# Substitutions at a nanobody interface with a Roseobacteraceae serine protease

A helical glutamate near the N-terminus of the target, a serine protease from Roseobacteraceae, is the most distinctive residue of this site: the CDR2 loop of the starting nanobody gathers around it with side-chain and backbone hydrogen bonds. All structures and binding effects described here are computed predictions, not experimental measurements.

Target sequence, possibly a single domain of the protease: MLNGLRAEAGLAPLSASSALEKAARRHARDMARRGFFAHSGSDGSDVMDRARRAGYRPCQIAENIAKGQRSVEEVVADWMTSPGHRRNMLNDGVRDYGMVRGDGNVWVLVLGRDGC

Starting nanobody sequence: QVQLQESGGGLVQAGGSLRLSCAASGRMESIYLEGWFRQAPGKEREFVAAVTLKGGDTYNADSVKGRFTISRDNAKNTVSLQMNSLKPEDTAVYYCAALGFNMNKPDFPKYWGQGTQVTVSS

Computed backbone of the complex, before any changes:
């Protein structure tokens, strides 16, 4: 779905990144275990910090989070209704992504570009 | 501006069918996704189905896969939702939506219809 929407907007497809998926999974787990919902981690980290800790070398980074959706189609469609989340998914500067569905249906999408 | 007008809602028995339509008018140049969301009493609005304007790709929520079919008539600027095998859980107000993106401006237009009631009796 994500790459289909990018194609509709005339954008290049994103590549799956194991490093960005790892960063997304750690944040999803943190939010589920500690019972919070925010871009800031329980340790004060931001998405840039978490991507670096996961072995990504970000020159651009963005993050979408959501809770409660039961499928990728549902969460991506909901993000498309939010201007900020939509801007992140349709960003022309990013090349890679990692997306996870964590416990409690907590979703994290991390979008990035390395090597700038 | 884009204006959206839904039609086709109503009362139907479980197992029955309805077809919703959404007529769009106005400037469509920056619209690239049209679709349907629904809101049941006491619940948050949820995604149902969407279609892309150029590529014609369709997306469906898992809860309606195989039962609902979204389609678009480009000549009439109309998006339709064919709803088959309806269940009482499908009872909701159904909203048409049009979502845009402008690469030349940081402009993310979003338009909603007023909603049409669908009621599925058991």
């Amino acid at each position: 779905m994500l790459n289909g929407l990018r194609a509709e907007a005339g954008l290049a497809p994103l590549s799956a990144s194991s490093a960005l998926e790892k960063a997304a999974r750690r944040h999803a787990r943190d939010m589920a275990r500690r019972g919070f919902f925010a871009h800031s981690g329980s340790d004060g980290s931001d998405v840039m910090d978490r991507a670096r800790r996961a072995g990504y070398r970000p020159c651009q980074i963005a993050e979408n989070i959501a809770k409660g959706q039961r499928s990728v189609e549902e969460v991506v469609a909901d993000w498309m209704t939010s201007p900020g989340h939509r801007r992140n998914m349709l960003n022309d500067g990013v090349r890679d992504y990692g997306m996870v569905r964590g416990d409690g249906n907590v979703w994290v999408l991390v979008l990035g570009r390395d090597g700038c | 501006q884009v204006q959206l007008q839904e039609s086709g809602g109503g009362l139907v028995q479980a197992g029955g069918s309805l077809r919703l339509s959404c007529a769009a008018s106005g400037r469509m140049e920056s619209i690239y996704l049209e679709g349907w969301f629904r809101q049941a009493p006491g619940k948050e609005r949820e995604f149902v189905a969407a279609v892309t304007l150029k590529g014609g790709d369709t997306y469906n929520a898992d809860s309606v896969k195989g039962r609902f079919t979204i389609s678009r008539d480009n000549a009439k600027n109309t998006v339709s939702l064919q709803m088959n095998s309806l269940k009482p859980e499908d009872t909701a107000v159904y909203y048409c939506a049009a979502l845009g993106f402008n690469m030349n401006k940081p402009d993310f237009p979003k338009y909603w219809g007023q909603g049409t009631q669908v009621t599925v009796s058991s």

Numbering is sequential along each chain and follows no antibody scheme. The glutamate is target Glu8, and the site continues over helical target residues from Glu73 to Leu90, which mainly meet the binder's framework and CDR3. Each variant carries one substitution in the binder and is compared with the parent sequence, the best design up to that point.

## CDR1 and CDR2 at the N-terminal helix

Leu53→Thr, in CDR2, scores below the parent sequence. Leu53 hydrogen-bonds to target Glu8 through its backbone, which threonine could in principle also do. The variant cannot be placed reliably on the target, so contacts offer no explanation.

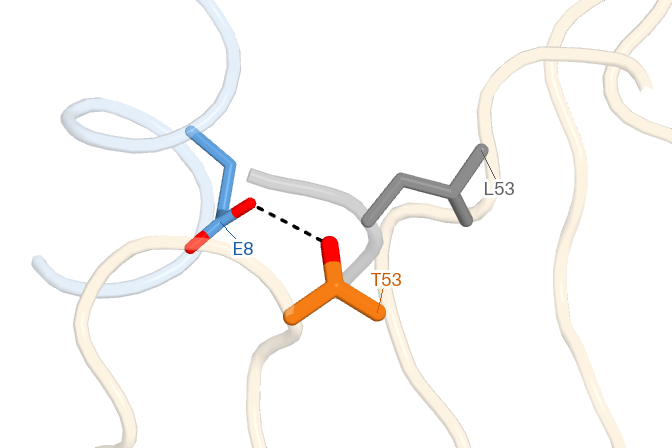
Leu53→Thr near target Glu8, with the old side chain in gray, the new one in orange and target residues in blue. In every panel, a dashed line is a polar contact in that particular model; the text goes by what most predictions agree on, which may be fewer bonds.

Tyr59→Thr, also in CDR2, is disfavored by the calculation. The tyrosine rests against target Met1. A much shorter side chain may fail to reach it, but the variant's position is too uncertain to confirm this.

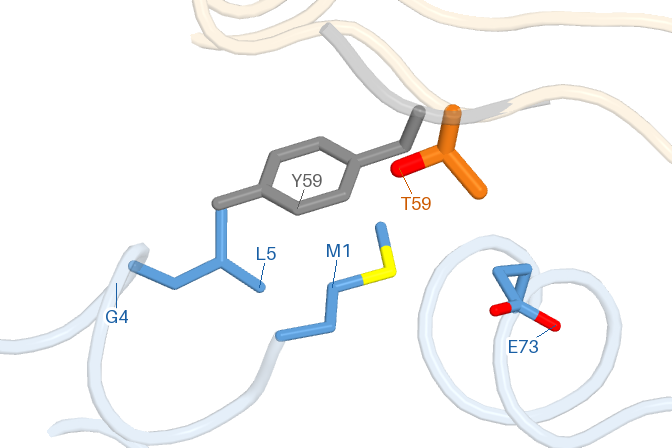
Tyr59→Thr with target Met1, Gly4, Leu5 and Glu73.

In CDR1, Leu33→Phe scores below the parent sequence. Leu33 makes a hydrophobic contact with target Leu5, where a larger, rigid ring may fit poorly. No dependable model of the complex emerges, and leucine is retained.

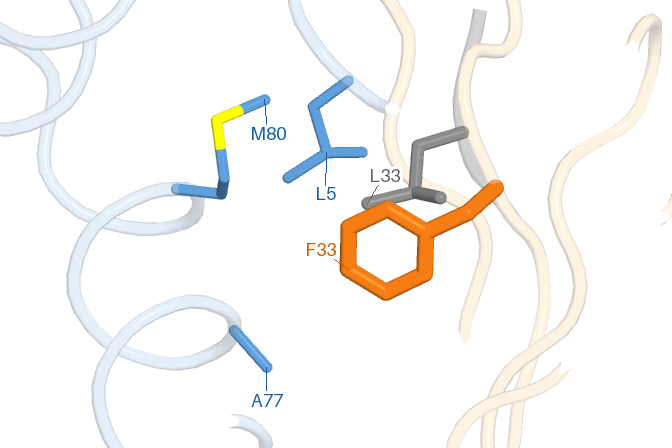
Leu33→Phe with target Leu5, Ala77 and Met80.

The neighbouring substitution Tyr32→Ile scores far above the parent sequence and is carried forward. Tyrosine lies against target Glu8 and Met80; isoleucine keeps both contacts and adds Ala9. Binder Leu33 also gains contact with target Met80, and binder Leu99 with target Thr81. A compact, branched hydrophobic side chain probably lets the surrounding loops settle closer to the helices.

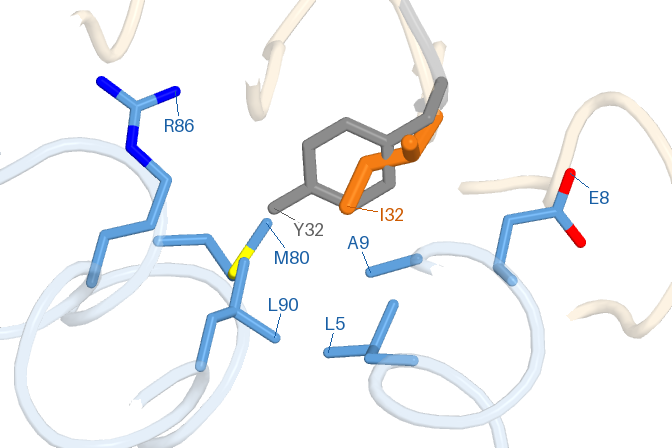
Tyr32→Ile among target Leu5, Glu8, Ala9, Met80, Arg86 and Leu90.

## The CDR3 base at target Thr81 and Arg86

The calculation strongly disfavors Pro109→Val. The proline backbone hydrogen-bonds to target Arg86, whereas valine makes no persistent contact. The binder shifts, and its Leu33, Phe37 and Leu99 lose contact with target Met80, Ala77 and Thr81, respectively. Proline restricts backbone rotation and may hold CDR3 in a suitable shape.

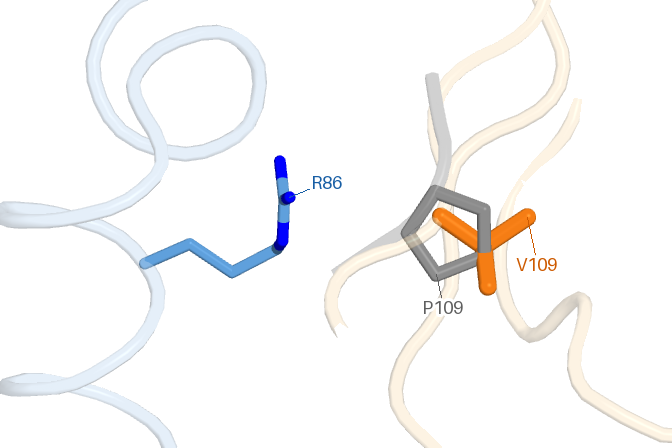
Pro109→Val beside target Arg86.

Lys110→Ala is favored by the calculation and joins Ile32 in the parent sequence. Lysine lies against target Thr81 and hydrogen-bonds to its backbone, while alanine only grazes Thr81 and Arg86. Binder Pro106 gains contact with target Arg87, and binder Leu33 leaves target Met80. Target Glu73 loses both a salt bridge to binder Lys65 and a like-charge approach by binder Asp62. These mixed changes give no clear cause, although removing a positive charge near target Arg86 may help.

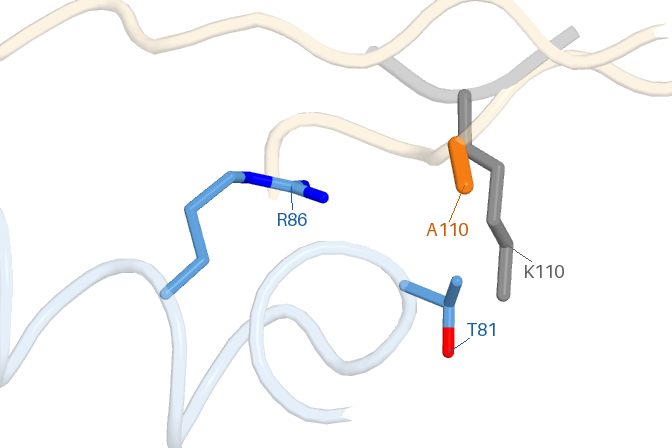
Lys110→Ala with target Thr81 and Arg86.

## The CDR2 turn around target Glu8

Thr52→Leu scores far below the parent sequence. Threonine both touches and hydrogen-bonds to target Glu8. Leucine spreads over target Gly4, Leu5 and Glu8 but has no hydroxyl to make that bond. Binder Ile32 and Leu99 part from target Met80 and Thr81, and binder Gly100 loses its backbone bond to target Arg86. New CDR3 contacts with target Arg86 and Leu90 apparently fail to compensate, suggesting that position 52 suits a small polar residue.

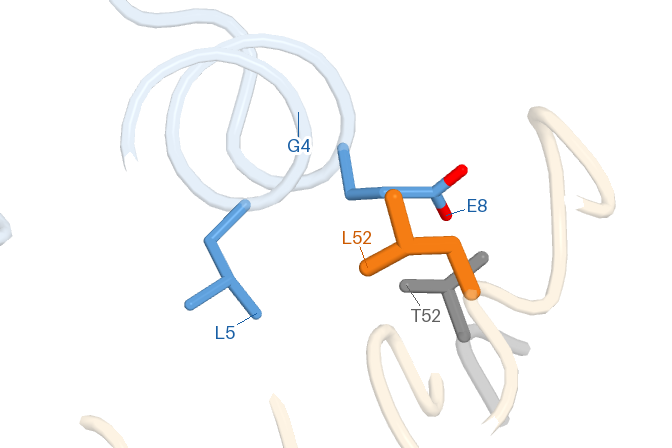
Thr52→Leu with target Gly4, Leu5 and Glu8.

Leu53→Thr, now made in the sequence carrying Ile32 and Ala110, scores about level with the parent sequence and is not adopted. Either residue only brushes target Glu8. The earlier penalty for this substitution thus seems to depend on the rest of the binder.

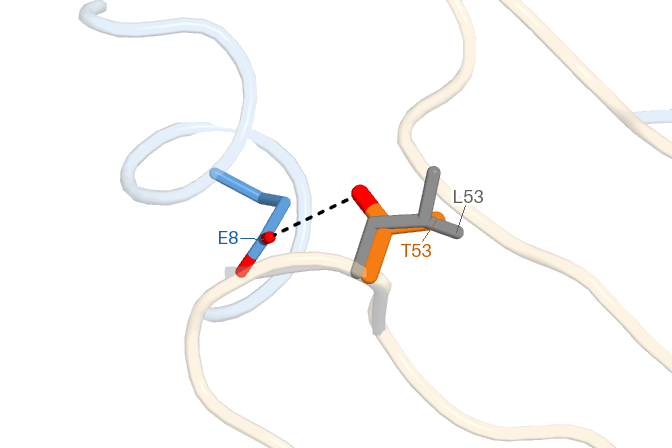
Leu53→Thr beside target Glu8.

Lys54→Arg is neither favored nor disfavored, and lysine stays. Arginine keeps the packing against target Glu8 and the hydrogen bond made by the binder backbone. The lysine side chain's bond to the Glu8 backbone disappears at no evident cost.

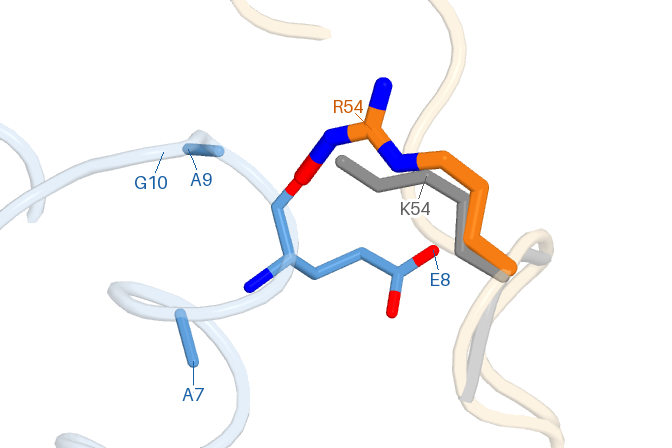
Lys54→Arg with target Ala7, Glu8, Ala9 and Gly10.

## The CDR3 backbone along target Arg86

Pro109→Arg is strongly disfavored by the calculation. Both residues make only marginal contact with target Arg86, but the surroundings change. Binder Ile32 loses target Met80, binder Leu99 moves from target Met80 and Thr81 to Arg86, and binder Phe108 gains target Ala9 and Leu90. Since neutral valine also fares badly here, loss of the proline's constraint is a likelier shared cause than charge.

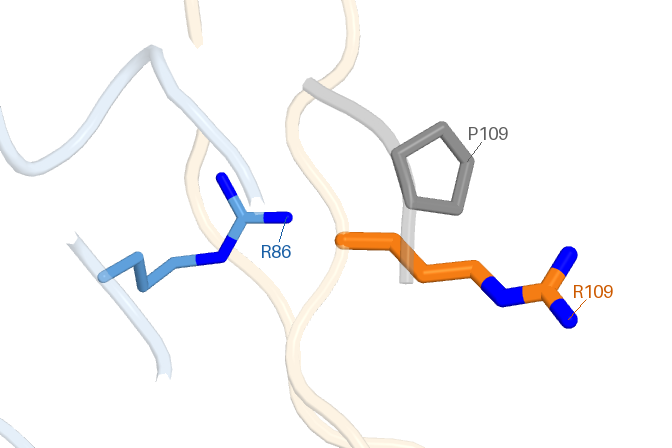
Pro109→Arg beside target Arg86.

With Gly100→Glu, the variant scores about the same as the parent sequence, which is kept. The backbone hydrogen bond to target Arg86 survives, so it does not appear to require glycine. Binder Pro106 stops packing against target Arg87, and binder Lys65 and Asp62 return to target Glu73, pairing an attraction with a repulsion.

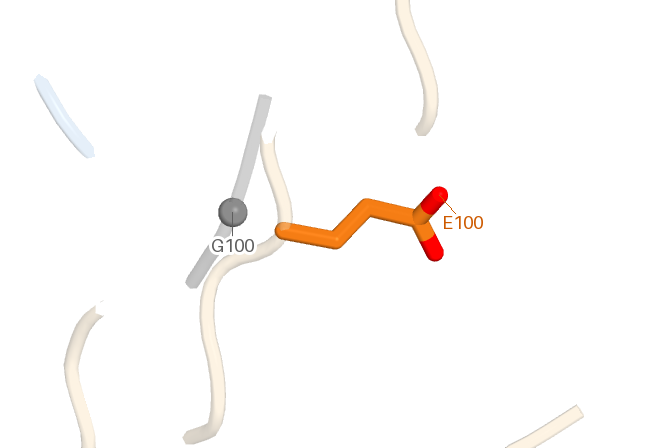
Gly100→Glu, with no target residue near enough to be drawn.

## Loop side chains near target Glu8, Arg86 and Arg87

The calculation is indifferent to Lys54→Leu in CDR2, and the substitution is not kept. Like arginine, leucine preserves the binder's backbone bond and packing with target Glu8 while giving up the side-chain bond. A positive charge seems unnecessary here, despite the adjacent acid.

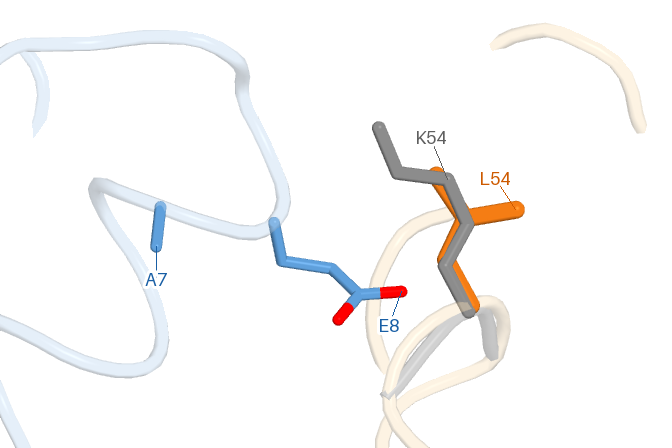
Lys54→Leu with target Ala7 and Glu8.

In CDR3, Asp107→Glu scores on a par with the parent sequence, so aspartate remains. Its salt bridge to target Arg87 is not reproduced by the longer glutamate, which finds no stable partner. Binder Pro106 also loses its packing on that arginine. Binder Leu33 regains target Met80, and binder Lys65 and Asp62 again approach target Glu73, so gains and losses may cancel.

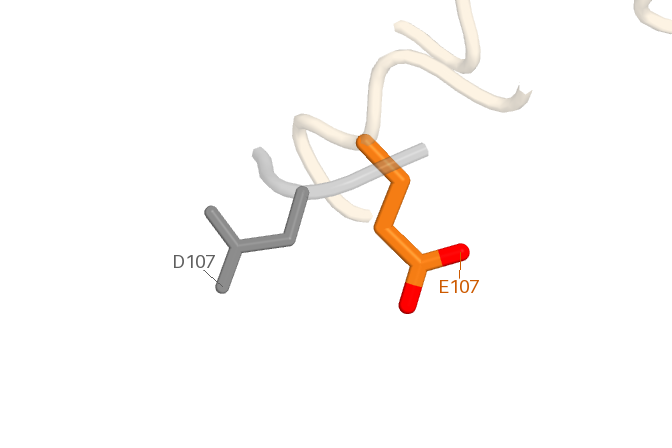
Asp107→Glu, with the old binder superposed on the new pose and no target residue close enough to draw.

Phe108→Tyr scores neither above nor below the parent sequence and is set aside. Both residues hydrogen-bond to target Arg86 through the backbone, an interaction that the added hydroxyl leaves intact.

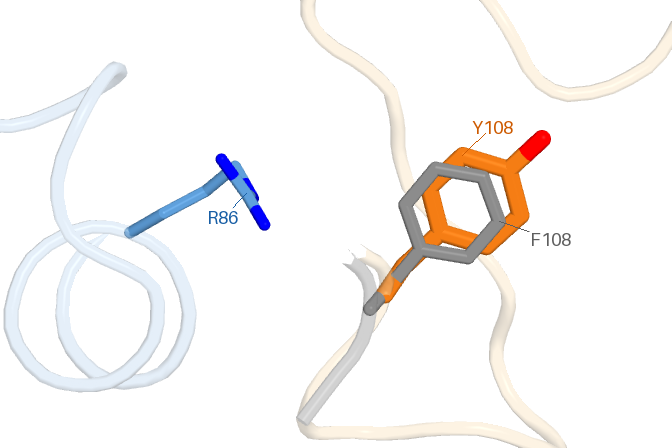
Phe108→Tyr beside target Arg86.

Gly55→Arg, in CDR2, scores much like the parent sequence and does not replace it. Arginine retains the backbone bond to target Glu8 and adds packing against Ala7 and Glu8. The extra contact brings no clear gain in predicted binding, perhaps because ordering a flexible side chain has its own cost.

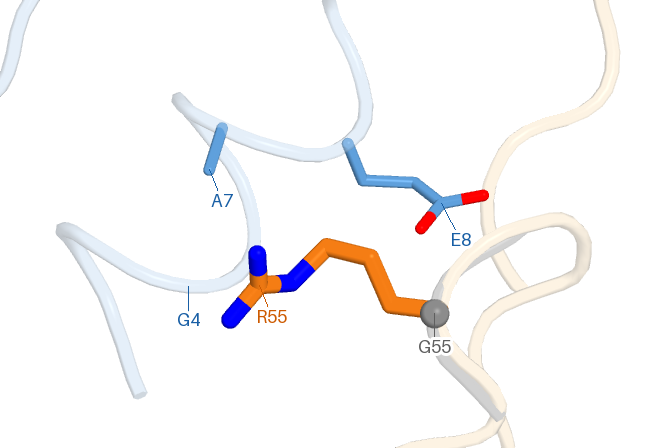
Gly55→Arg with target Gly4, Ala7 and Glu8.

## CDR3 side chains from target Met80 to Asp92

Ala110→Tyr is neither favored nor disfavored by the calculation, and alanine is retained. Where alanine makes glancing contact, the ring lies against target Met80, Thr81 and Arg86, and binder Phe108 gains packing with target Arg86 and Leu90. In exchange, binder Ile32 and Leu99 lose target Met80 and Thr81, and binder Thr52 loses its bond to target Glu8. Tolerance of tyrosine suggests that alanine's advantage over lysine is not simply one of size.

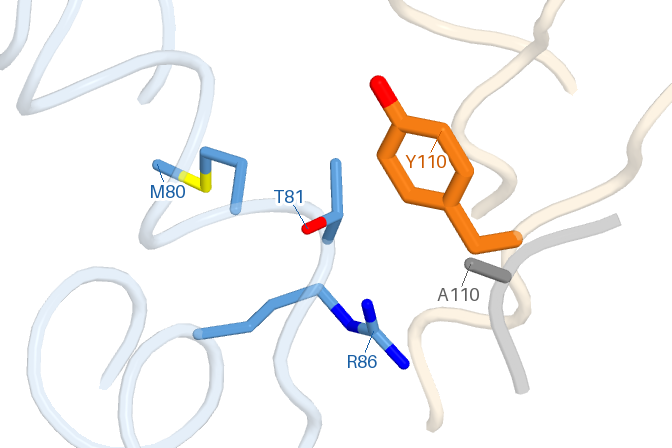
Ala110→Tyr with target Met80, Thr81 and Arg86.

Phe101→Leu scores far below the parent sequence. The phenyl ring rests on target Leu90, whereas leucine loses that contact and only skims target Ala9. Binder Phe108 moves against target Arg86 and Leu90, but binder Ile32 and Leu99 separate from target Met80 and Thr81, and the bond from binder Gly100 to target Arg86 is lost. Leucine may be too short to support this edge of the interface.

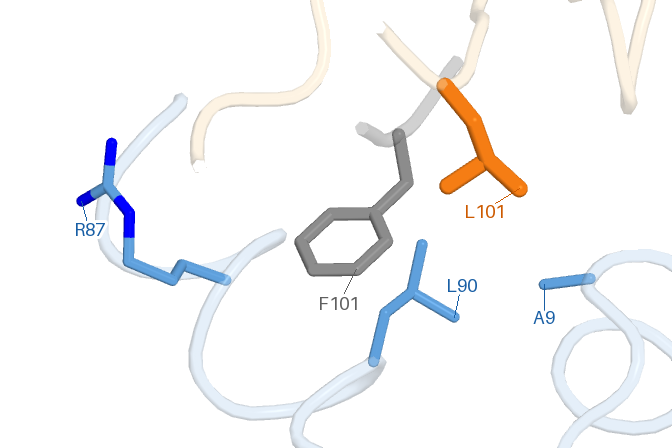
Phe101→Leu with target Ala9, Arg87 and Leu90.

At the same position, Phe101→Arg scores about level with the parent sequence, and phenylalanine stays. Arginine keeps the contact with target Leu90, hydrogen-bonds to its backbone, touches target Leu11 and forms a salt bridge with target Asp92. Binder Ile32 gains target Leu5 and Leu90, and binder Leu33 gains target Met80, while binder Pro106 loses its packing on target Arg87. Reaching Leu90 therefore appears to matter more than aromatic character.

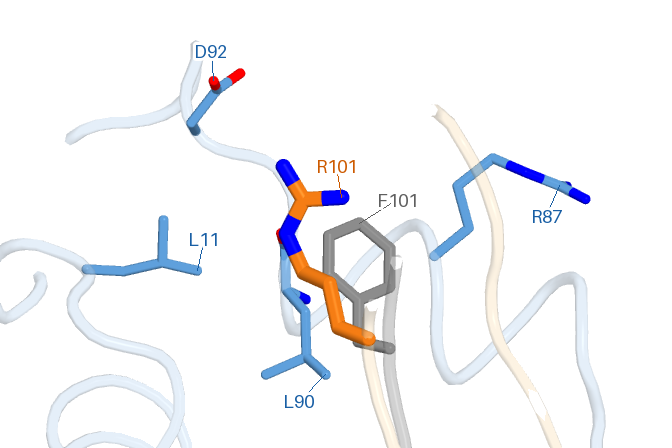
Phe101→Arg with target Leu11, Arg87, Leu90 and Asp92.

The calculation shows no preference between Asp107→Val and the parent sequence, which stands. Valine gives up the salt bridge to target Arg87 and has no lasting contact of its own. Binder Phe108 replaces Pro106 against target Arg87 and also meets Arg86, and binder Leu33 regains target Met80. As with glutamate, the salt bridge seems dispensable, possibly because nearby packing compensates.

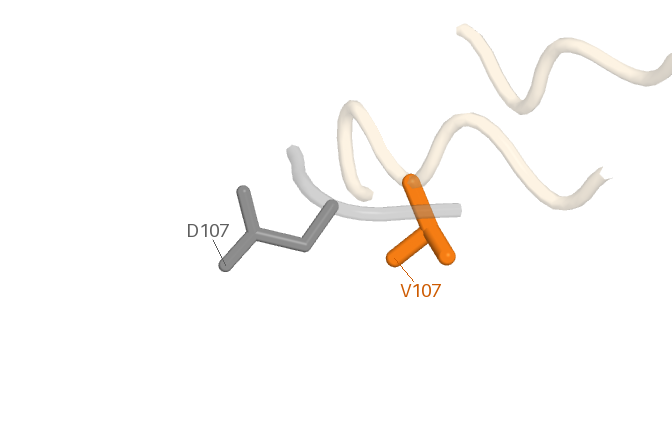
Asp107→Val, with the old binder superposed on the new pose and no target residue close enough to draw.

## The interface as a whole

The best design carries Tyr32→Ile and Lys110→Ala. It scores far above the starting nanobody, and its interface is predicted with confidence.

Best design sequence: QVQLQESGGGLVQAGGSLRLSCAASGRMESIILEGWFRQAPGKEREFVAAVTLKGGDTYNADSVKGRFTISRDNAKNTVSLQMNSLKPEDTAVYYCAALGFNMNKPDFPAYWGQGTQVTVSS

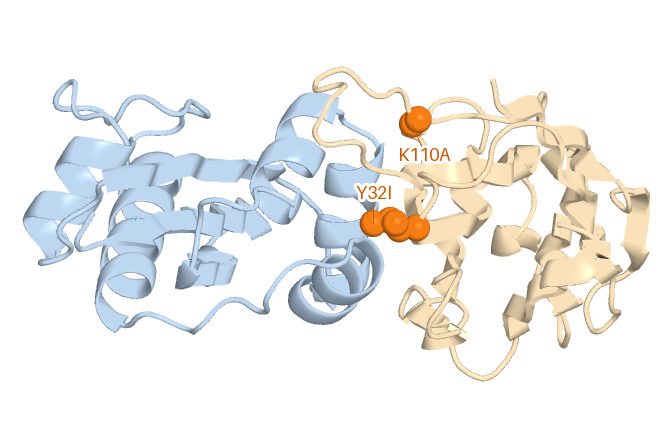
The whole final complex, with the target in pale blue, the binder in pale orange and the substituted side chains, Ile32 and Ala110, as orange spheres.

The predictions favor a binder with aliphatic side chains at the centre of the site: Ile32 against target Glu8, Ala9 and Met80, Leu33 against target Leu5, and Leu99 against target Met80 and Thr81. The framework aromatics Phe37, Phe47 and Trp112 cover the target helix from Glu73 to Thr81, although neither they nor Leu99 are tested by substitution. Target Glu8 is best met by the small hydrogen-bonding Thr52 and the CDR2 backbone, with latitude in the side chains at binder positions 54 and 55. Nearby, tyrosine is preferred to threonine at position 59.

In CDR3, the predictions favor proline at 109, an uncharged residue over lysine at 110, and a side chain at 101 long enough to reach target Leu90, such as phenylalanine or arginine. Target Arg86 is held mainly by the binder backbone, and binder positions 100, 107 and 108 accept the substitutions tried without gain.

The changes to avoid are aromatic bulk at binder positions 32 and 33, leucine at 52 or 101, and replacement of Pro109. Every strongly disfavored variant loses some packing on target Met80 and Thr81, so that packing is worth preserving, though Ala110→Tyr suggests that another side chain can supply it.